Engineer: The target is a cupin type-2 domain-containing protein from Eubacteriales.

Target sequence: MAKPILYDLKEHDYMEGKQNGRMQVIQASPNCTIQYCQIRQPHDVGPHSHDYEQIVFIPEGECVFWVDGVPYELDQGCFCVVPPGAVHYLEAKSNMYCVDFDIFYPKRDDRKETPRVRDRHHANWEPLEEAVAKE

Starting minibinder: MFERVMERLRRFVDEAMADDDSDNIEAVRRMIMQVAATEVRRMMEANPDADEDEIYEKVYRHVRRIVNGYKNGEWQ

A model of the two together, with the target as the first chain:
């Protein structure tokens, strides 16, 4: 009998993006790849496509999500199912971060699971209270 | 004015992506130009007195960031 696989984001490091982004890649599922991203603007991630179906869930924040040239305003609680091959691009609204939780099907073999943390404090990513409190 | 700004932005995108032979390049170019068109229209509606160079410069900065993000490719 297969046992459940438990995963706690706090026990893993983040993969740092070029600007204003970081993510964790979760490969625990045999069928899916999961990606947990924190994104704020200005962000240097651009449009892309892949053969995977991608479910985008926004548990926190607000964004404009472009799929095949159409903008969708998503906020907390929104899901978007991106069909394979669709060109897509996500922009967080303003300098406030957005959480982008992604599920890819089938499992992506081009991404490695983000390693477990050696230090419980993740350098260089403070909460964005300064950006949000800015008036 | 819309047509002239879009033509200037298209020239930048075409030059910036001239060496790219990716299978999805035409779809990516189309996406970038659609983002640009949306932003140009928004600026023209928000500020009817804005001139062509002002609109071009602001949208160009945004478009350049998007193109650079596409080229980096790390967060697909």
């Amino acid at each position: 009998m297969a046992k459940p696989i438990l995963y706690d984001l706090k026990e893993h490091d983040y993969m740092e993006g070029k600007q204003n982004g970081r993510m964790q890649v979760i490969q625990a599922s045999p069928n899916c790849t999961i990606q947990y991203c924190q994104i704020r603007q200005p962000h240097d991630v651009g449009p892309h496509s892949h053969d995977y179906e991608q479910i985008v869930f926004i548990p926190e924040g607000e964004c404009v999500f472009w799929v095949d040239g159409v903008p969708y305003e998503l906020d907390q609680g929104c899901f978007c199912v991106v069909p394979p091959g669709a060109v897509h691009y996500l922009e967080a609204k303003s300098n406030m971060y957005c959480v982008d939780f992604d599920i890819f099907y089938p499992k992506r073999d081009d991404r490695k699971e983000t390693p477990r943390v050696r230090d419980r404090h993740h350098a260089n990513w403070e909460p964005l209270e300064e950006a949000v409190a800015k008036e | 004015m819309f047509e002239r700004v879009m033509e200037r932005l298209r020239r930048f995108v075409d030059e910036a992506m001239a060496d790219d032979d990716s299978d999805n390049i035409e779809a990516v170019r189309r996406m970038i130009m659609q983002v640009a068109a949306t932003e140009v229209r928004r600026m023209m509606e928000a500020n009817p007195d804005a001139d062509e160079d002002e609109i071009y410069e602001k949208v160009y900065r945004h478009v350049r960031r998007i193109v650079n993000g596409y080229k980096n490719g790390e967060w697909q």

Analyst: All structures and effects on binding discussed here are computed predictions, not laboratory measurements.

Engineer: What do V35W and T38V do in the binder's second helix?

Analyst: This mutant underperforms the starting design in silico. Binder Val35 and Thr38 both rest against target Trp66, and after the swaps the model cannot place the binder reliably. A bulky tryptophan may crowd that surface, though either swap could be responsible.

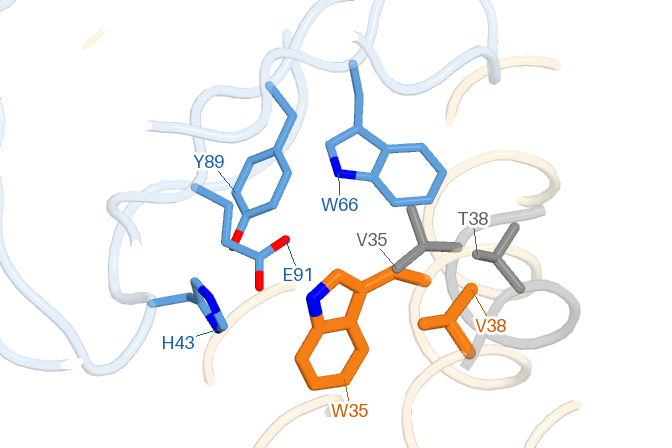
V35W and T38V near target Trp66 and Tyr89, with old side chains gray, new ones orange and target residues blue. Throughout, dashed lines are the polar contacts of just the one model drawn; the description keeps to bonds found in a majority of the models.

Engineer: And M31L, I32F and I66F?

Analyst: They are predicted to diminish binding. Binder Met31 spans target Pro47, Trp66, Asp68, Gly69 and Val87, while binder Ile32 grazes target Pro47 and binder Ile66 meets target Pro47 and Tyr89. No dependable complex emerges, perhaps because three neighboring hydrophobic shapes change at once.

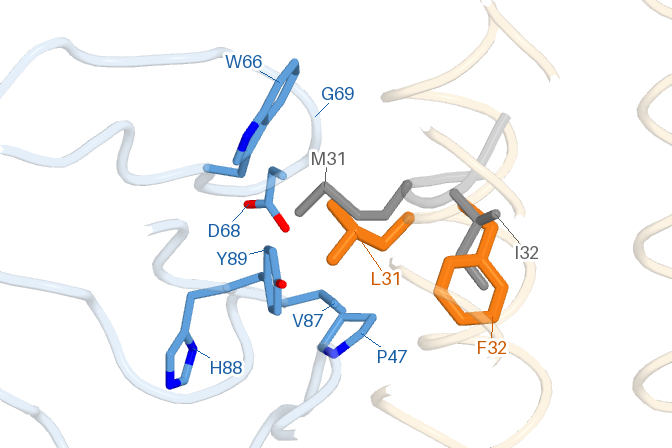
M31L and I32F beside target Pro47, Trp66 and Val87.

Engineer: What about N24E and Q76P in the loops?

Analyst: The mutant scores level with the start, which remains our template. Binder Glu24 keeps asparagine's hydrogen bond to target Ser49 and adds one to its backbone. Binder Pro76 gives up glutamine's contact with target His48 and only skims target Met23. These changes may cancel, or simply matter little.

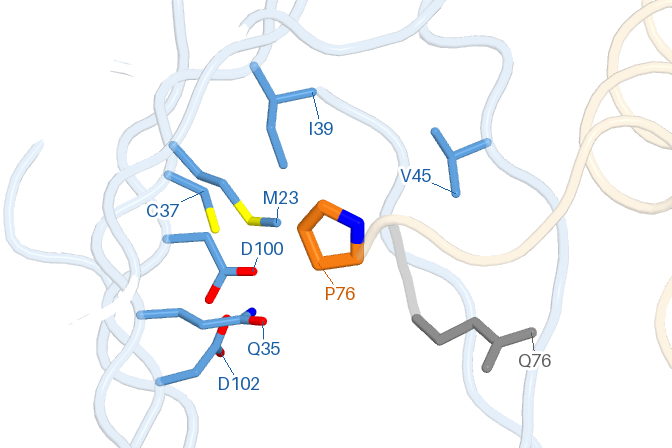
Q76P near target Met23, Cys37 and Val45.

Engineer: Suppose we take N24F, N72D and Q76E.

Analyst: That scores below the template, with no trustworthy docking. Phenylalanine cannot make binder Asn24's side-chain hydrogen bond to target Ser49. The other swaps add negative charge where the binder approaches target Lys18 and His48, but the contacts do not identify a cause.

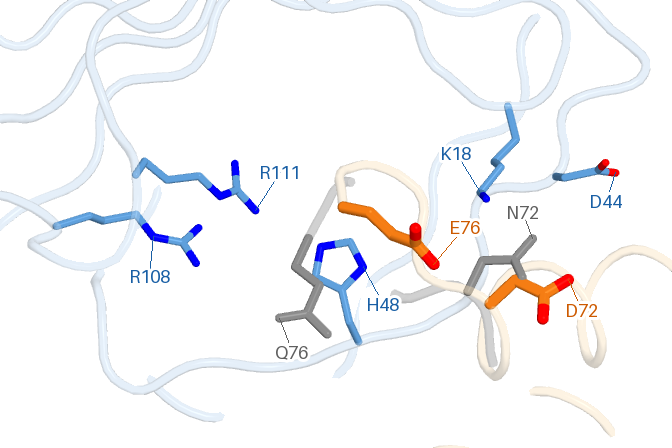
Q76E and N72D laid onto the template's pose, near target Lys18, Asp44 and His48.

Engineer: How do D19G, E74F and Q76I fare?

Analyst: They are predicted to boost binding, and this mutant becomes the template. Binder position 74 trades a salt bridge with target Lys18 for a ring lying across the target's Met15 to Gly17, Gly21 to Met23, and Val45, partly where binder Trp75 used to sit. Binder Ile76 nestles against target Cys37, Ile39 and Val45, and its backbone hydrogen-bonds to target His88. Binder position 19 has no consistent contact either way. Burying nonpolar surface at the tail is the likely benefit.

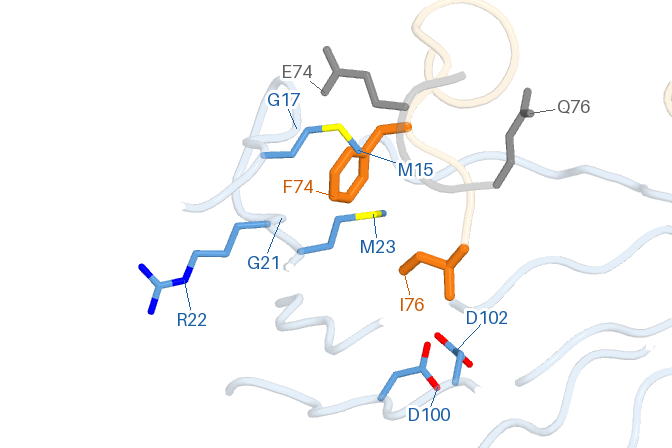
Q76I and E74F, with the old binder laid onto the new pose, near target Met15, Gly17 and Met23.

Engineer: From there, what happens with R65V and F74K?

Analyst: The mutant underperforms by a wide margin in silico, and its placement becomes uncertain. Binder Arg65 only brushes the target, whereas binder Phe74 covers a broad patch. A flexible, charged lysine is probably a poor substitute for a flat ring over the target's glycines and methionines.

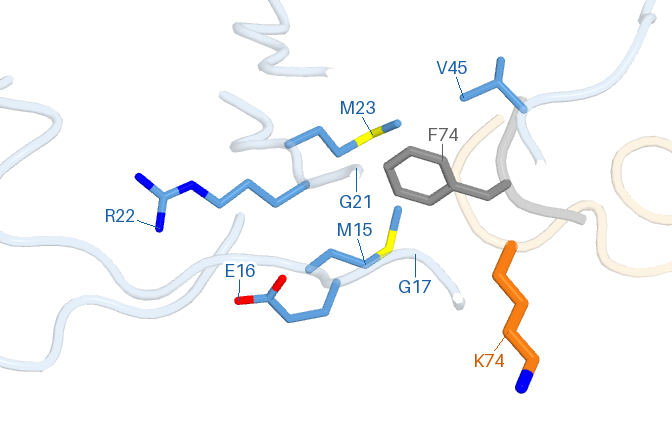
F74K laid onto the template's pose, by target Met15, Gly21 and Met23.

Engineer: What about N72E with I76S?

Analyst: Predicted binding diminishes. Binder Glu72 sits closer against target Lys18 than asparagine does, but binder Ser76 holds no lasting contact, losing isoleucine's hydrophobic partners and the backbone bond to target His88. Binder Phe74 also leaves target Met15. A small polar residue seems unable to anchor the tail.

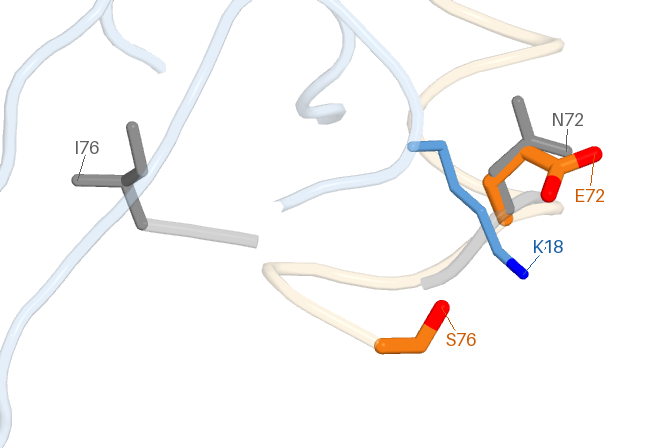
I76S and N72E, with the old binder laid onto the new pose, alongside target Lys18.

Engineer: And M31I with H62Y?

Analyst: These score below the template. Binder Ile31 picks up target Pro47 and Gly69 but loses methionine's contact with target His88. Binder Tyr62 retains histidine's hydrogen bond to target Glu91 and reaches target Gln41 and Pro42. Binder Thr38 slips off target Trp66 and binder Phe74 off target Gly17, but these mixed changes do not clearly explain the drop.

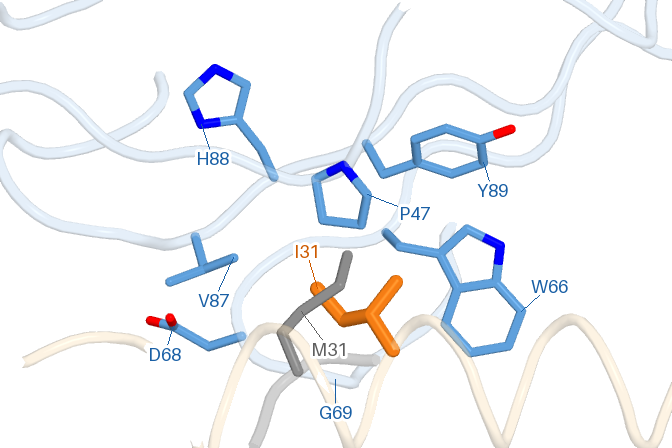
M31I among target Pro47, Trp66, Val87 and His88.

Engineer: Where do T38H and W75F leave us?

Analyst: This mutant outperforms the template in silico and replaces it. Binder His38 stays on target Trp66, now offering a ring to a ring. Binder Phe75 keeps tryptophan's contacts with target Gly46 and His48 and its backbone hydrogen bond to target Arg111, and adds target Pro47. The smaller aromatic may fit that loop more snugly, although neither swap is isolated.

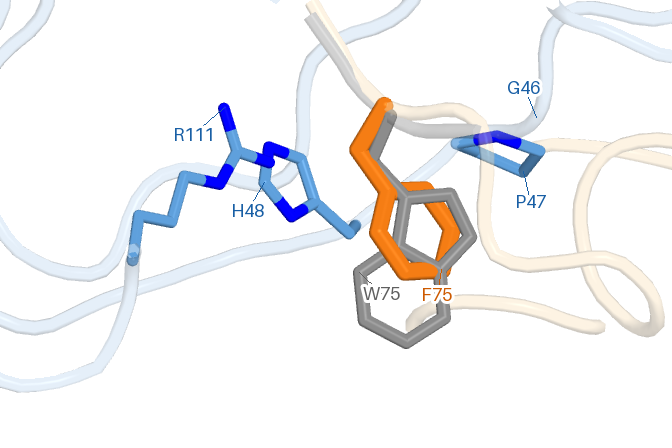
W75F against target Gly46, Pro47, His48 and Arg111.

Engineer: What follows from M31F, Q34K, R65V and K71L?

Analyst: Together they are predicted to boost binding, so all four enter the template. Like methionine, binder Phe31 touches target Trp66, Asp68, Gly69 and Val87; it drops target Val67 but gains target Pro47, His88 and Tyr89. A broad ring plausibly suits this largely nonpolar, aromatic patch. Binder Lys34 keeps glutamine's contact with target Gly69, binder Val65 loses arginine's with target Pro42, and binder position 71 stays out of contact. Valine's acceptance here points toward F74K as the earlier problem.

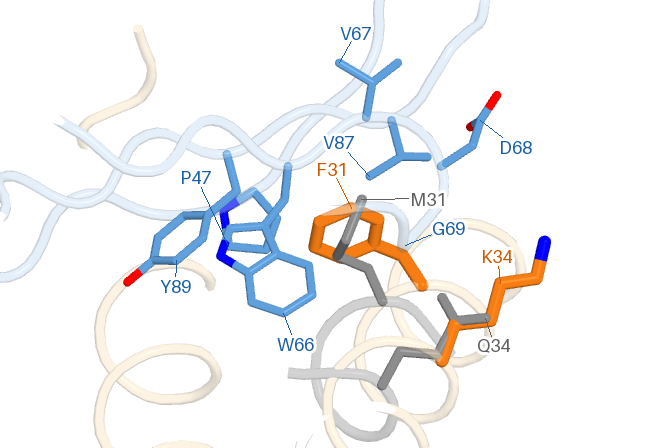
M31F and Q34K near target Pro47, Trp66, Gly69 and Tyr89.

Engineer: How about A27H, F31M, K34L and G69K?

Analyst: The mutant scores far below the template. Binder Met31 keeps only target Trp66, Asp68 and Val87, and binder Leu34 loosens from target Gly69. Binder His27, like alanine, just grazes target Val87. Binder Lys69 gains hydrogen bonds to target Tyr89 and the His43 backbone, yet binder Phe74 and Phe75 lose target Gly21 and Gly46, respectively. The new polar contacts apparently cannot repay the lost aromatic coverage.

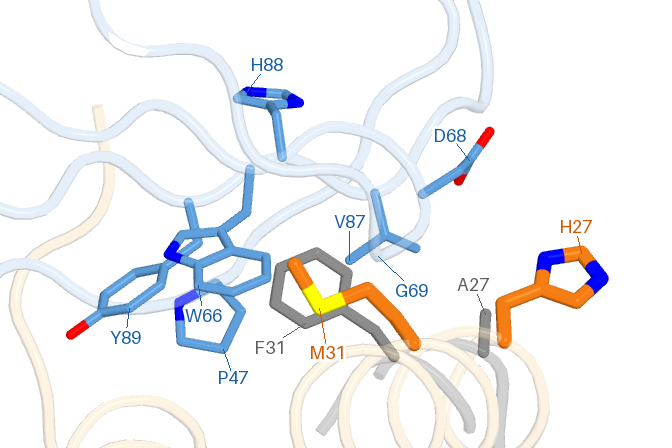
F31M and A27H near target Trp66, Asp68 and Val87.

Engineer: And F31I, E39D, I66E and N72G?

Analyst: They are predicted to diminish binding sharply, leaving no credible arrangement of the two chains. Binder position 31 loses its ring, and binder position 66 brings a charge to where isoleucine meets target Pro47 and Tyr89. Both look costly, but shortening binder Glu39 at target Trp66 or removing binder Asn72's side chain at target Lys18 could contribute.

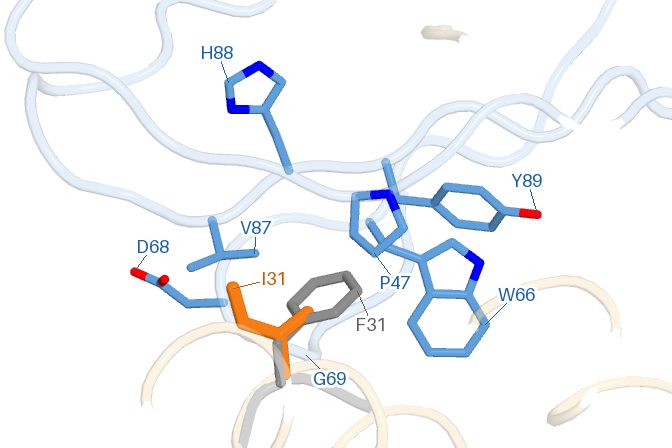
F31I laid onto the template's pose, among target Pro47, Trp66 and Tyr89.

Engineer: What do N24T, E39L, F75A and I76L give?

Analyst: A mutant that badly underperforms in silico. Binder Ala75 abandons target Gly46, Pro47 and His48. Binder Leu76 merely skims target His48, without isoleucine's hydrophobic contacts or backbone bonds. Binder Leu39 stays on target Trp66, and binder Thr24 loses only a faint contact with target Ser49. The detached tail is the probable cause, and leucine alone may not be at fault.

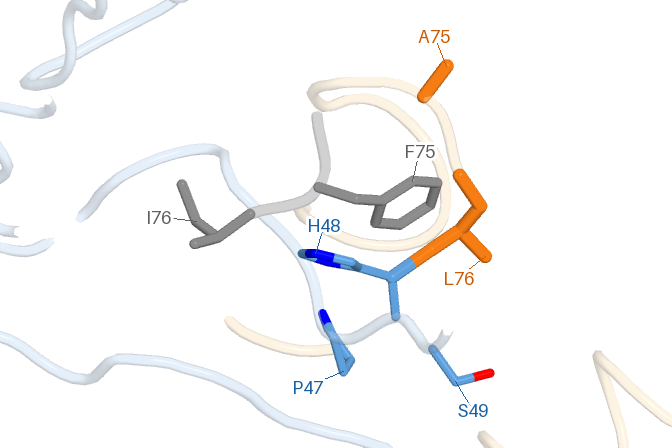
I76L and F75A, with the old binder laid onto the new pose, near target Pro47, His48 and Ser49.

Engineer: Take F31E, K34F, V35I and I76V.

Analyst: Predicted binding falls steeply. Binder Glu31 hydrogen-bonds to the target Gly69 backbone but loses target Pro47, Trp66, His88 and Tyr89, suggesting that a carboxylate suits this patch poorly. The other swaps look milder. Binder Phe34 still meets target Gly69, and binder Ile35 adds target Tyr89 to Trp66. Binder Val76 preserves the backbone bonds to target His48 and His88 while exchanging target Ile39 for Leu90.

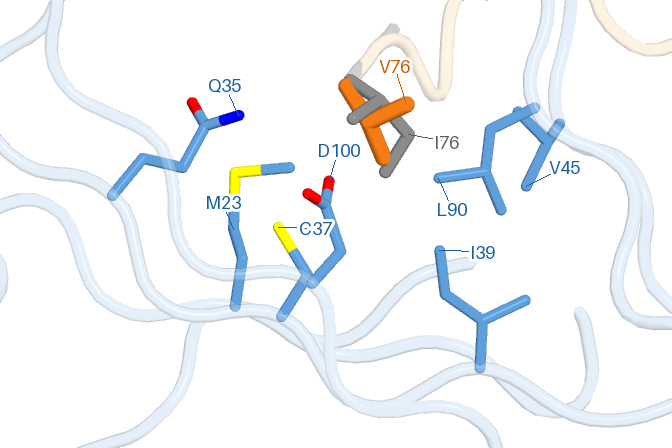
I76V near target Cys37, Ile39, Val45 and Leu90.

Engineer: What about Y70F and N72F?

Analyst: The mutant scores about the same as the template, which we keep. Binder Phe70 leans on target Pro47 just as tyrosine does, so the hydroxyl appears dispensable. Binder Phe72 touches target Lys18 more lightly than asparagine, while binder Phe74 gains a backbone hydrogen bond to target Asp44.

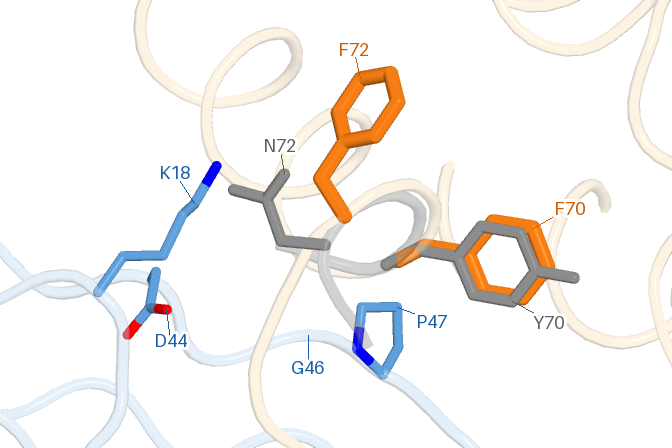
Y70F and N72F near target Lys18, Asp44 and Pro47.

Engineer: And V35A, I66W, Y70R and F75W?

Analyst: That combination underperforms the template in silico. Binder Ala35 still reaches target Trp66, and binder Trp66 adds that residue to isoleucine's partners. However, binder Arg70 eases off target Pro47, and binder Trp75 moves from the target's Gly46 to His48 stretch toward Met23 and Val45. Binder His62 also loses its hydrogen bond to target Glu91. Poorer coverage of the Pro47 loop may explain the decline.

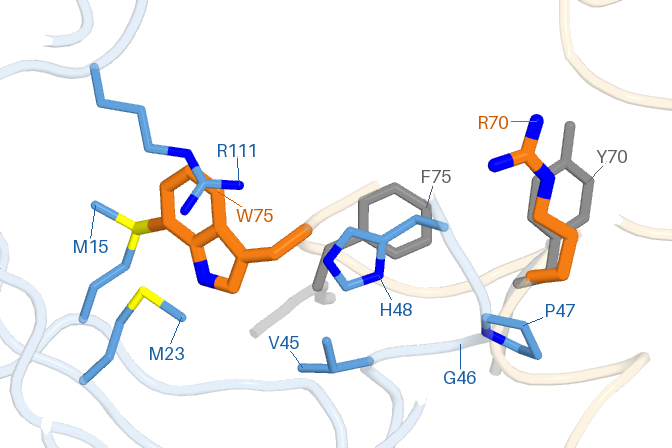
F75W and Y70R near target Met23, Val45, Pro47 and Arg111.

Engineer: What happens with V28W, F74Q and F75K?

Analyst: The mutant scores far below the template, and the model finds no convincing complex. Polar chains replace both tail rings, probably forfeiting the grip around target Met15, Met23 and Pro47. Binder Val28 only grazes target Pro47, so tryptophan there might also crowd the interface.

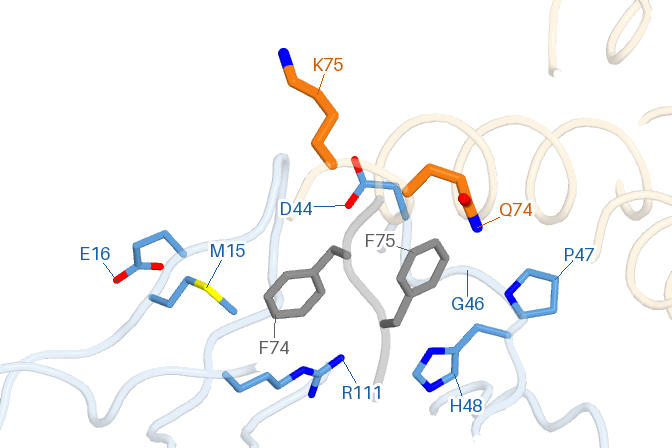
F74Q and F75K laid onto the template's pose, near target Met15, Pro47 and His48.

Engineer: Which design comes out best overall?

Analyst: The template carrying D19G, M31F, Q34K, T38H, R65V, K71L, E74F, W75F and Q76I. It far outperforms the start in silico, with a confidently predicted interface.

Final sequence: MFERVMERLRRFVDEAMAGDDSDNIEAVRRFIMKVAAHEVRRMMEANPDADEDEIYEKVYRHVRVIVNGYLNGFFI

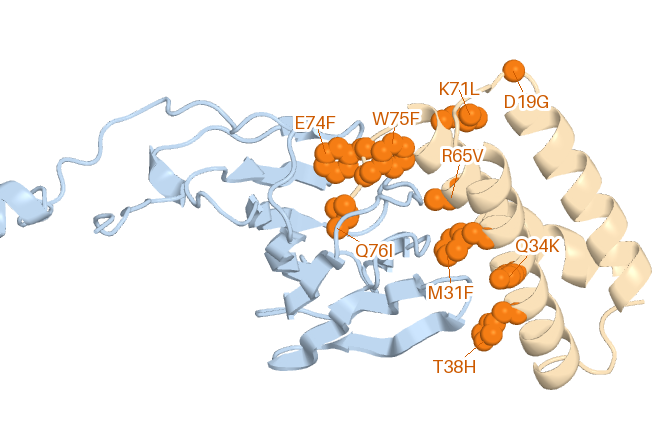
The final complex, with the target pale blue, the binder pale orange and side chains that differ from the start as orange spheres.

Engineer: So what does this target want from a binder?

Analyst: The predictions favor two hydrophobic anchors, though grouped swaps leave individual credit uncertain. One is the binder's tail: phenylalanine at 74 across the target's Met15 and Met23 strands, phenylalanine at 75 along its Pro47 loop, and isoleucine at 76 against its Cys37, Ile39 and Val45, secured by backbone hydrogen bonds. The other is binder Phe31, spread over target Pro47, Trp66, Val87, His88 and Tyr89.

In support, the predictions favor binder Val35 and His38 on target Trp66, binder Ile66 and an aromatic at 70 on target Pro47, and binder His62 hydrogen-bonded to target Glu91. They disfavor mutants that put charged or small polar side chains at the anchors or take the ring from binder position 31 or 75, even when new contacts form elsewhere.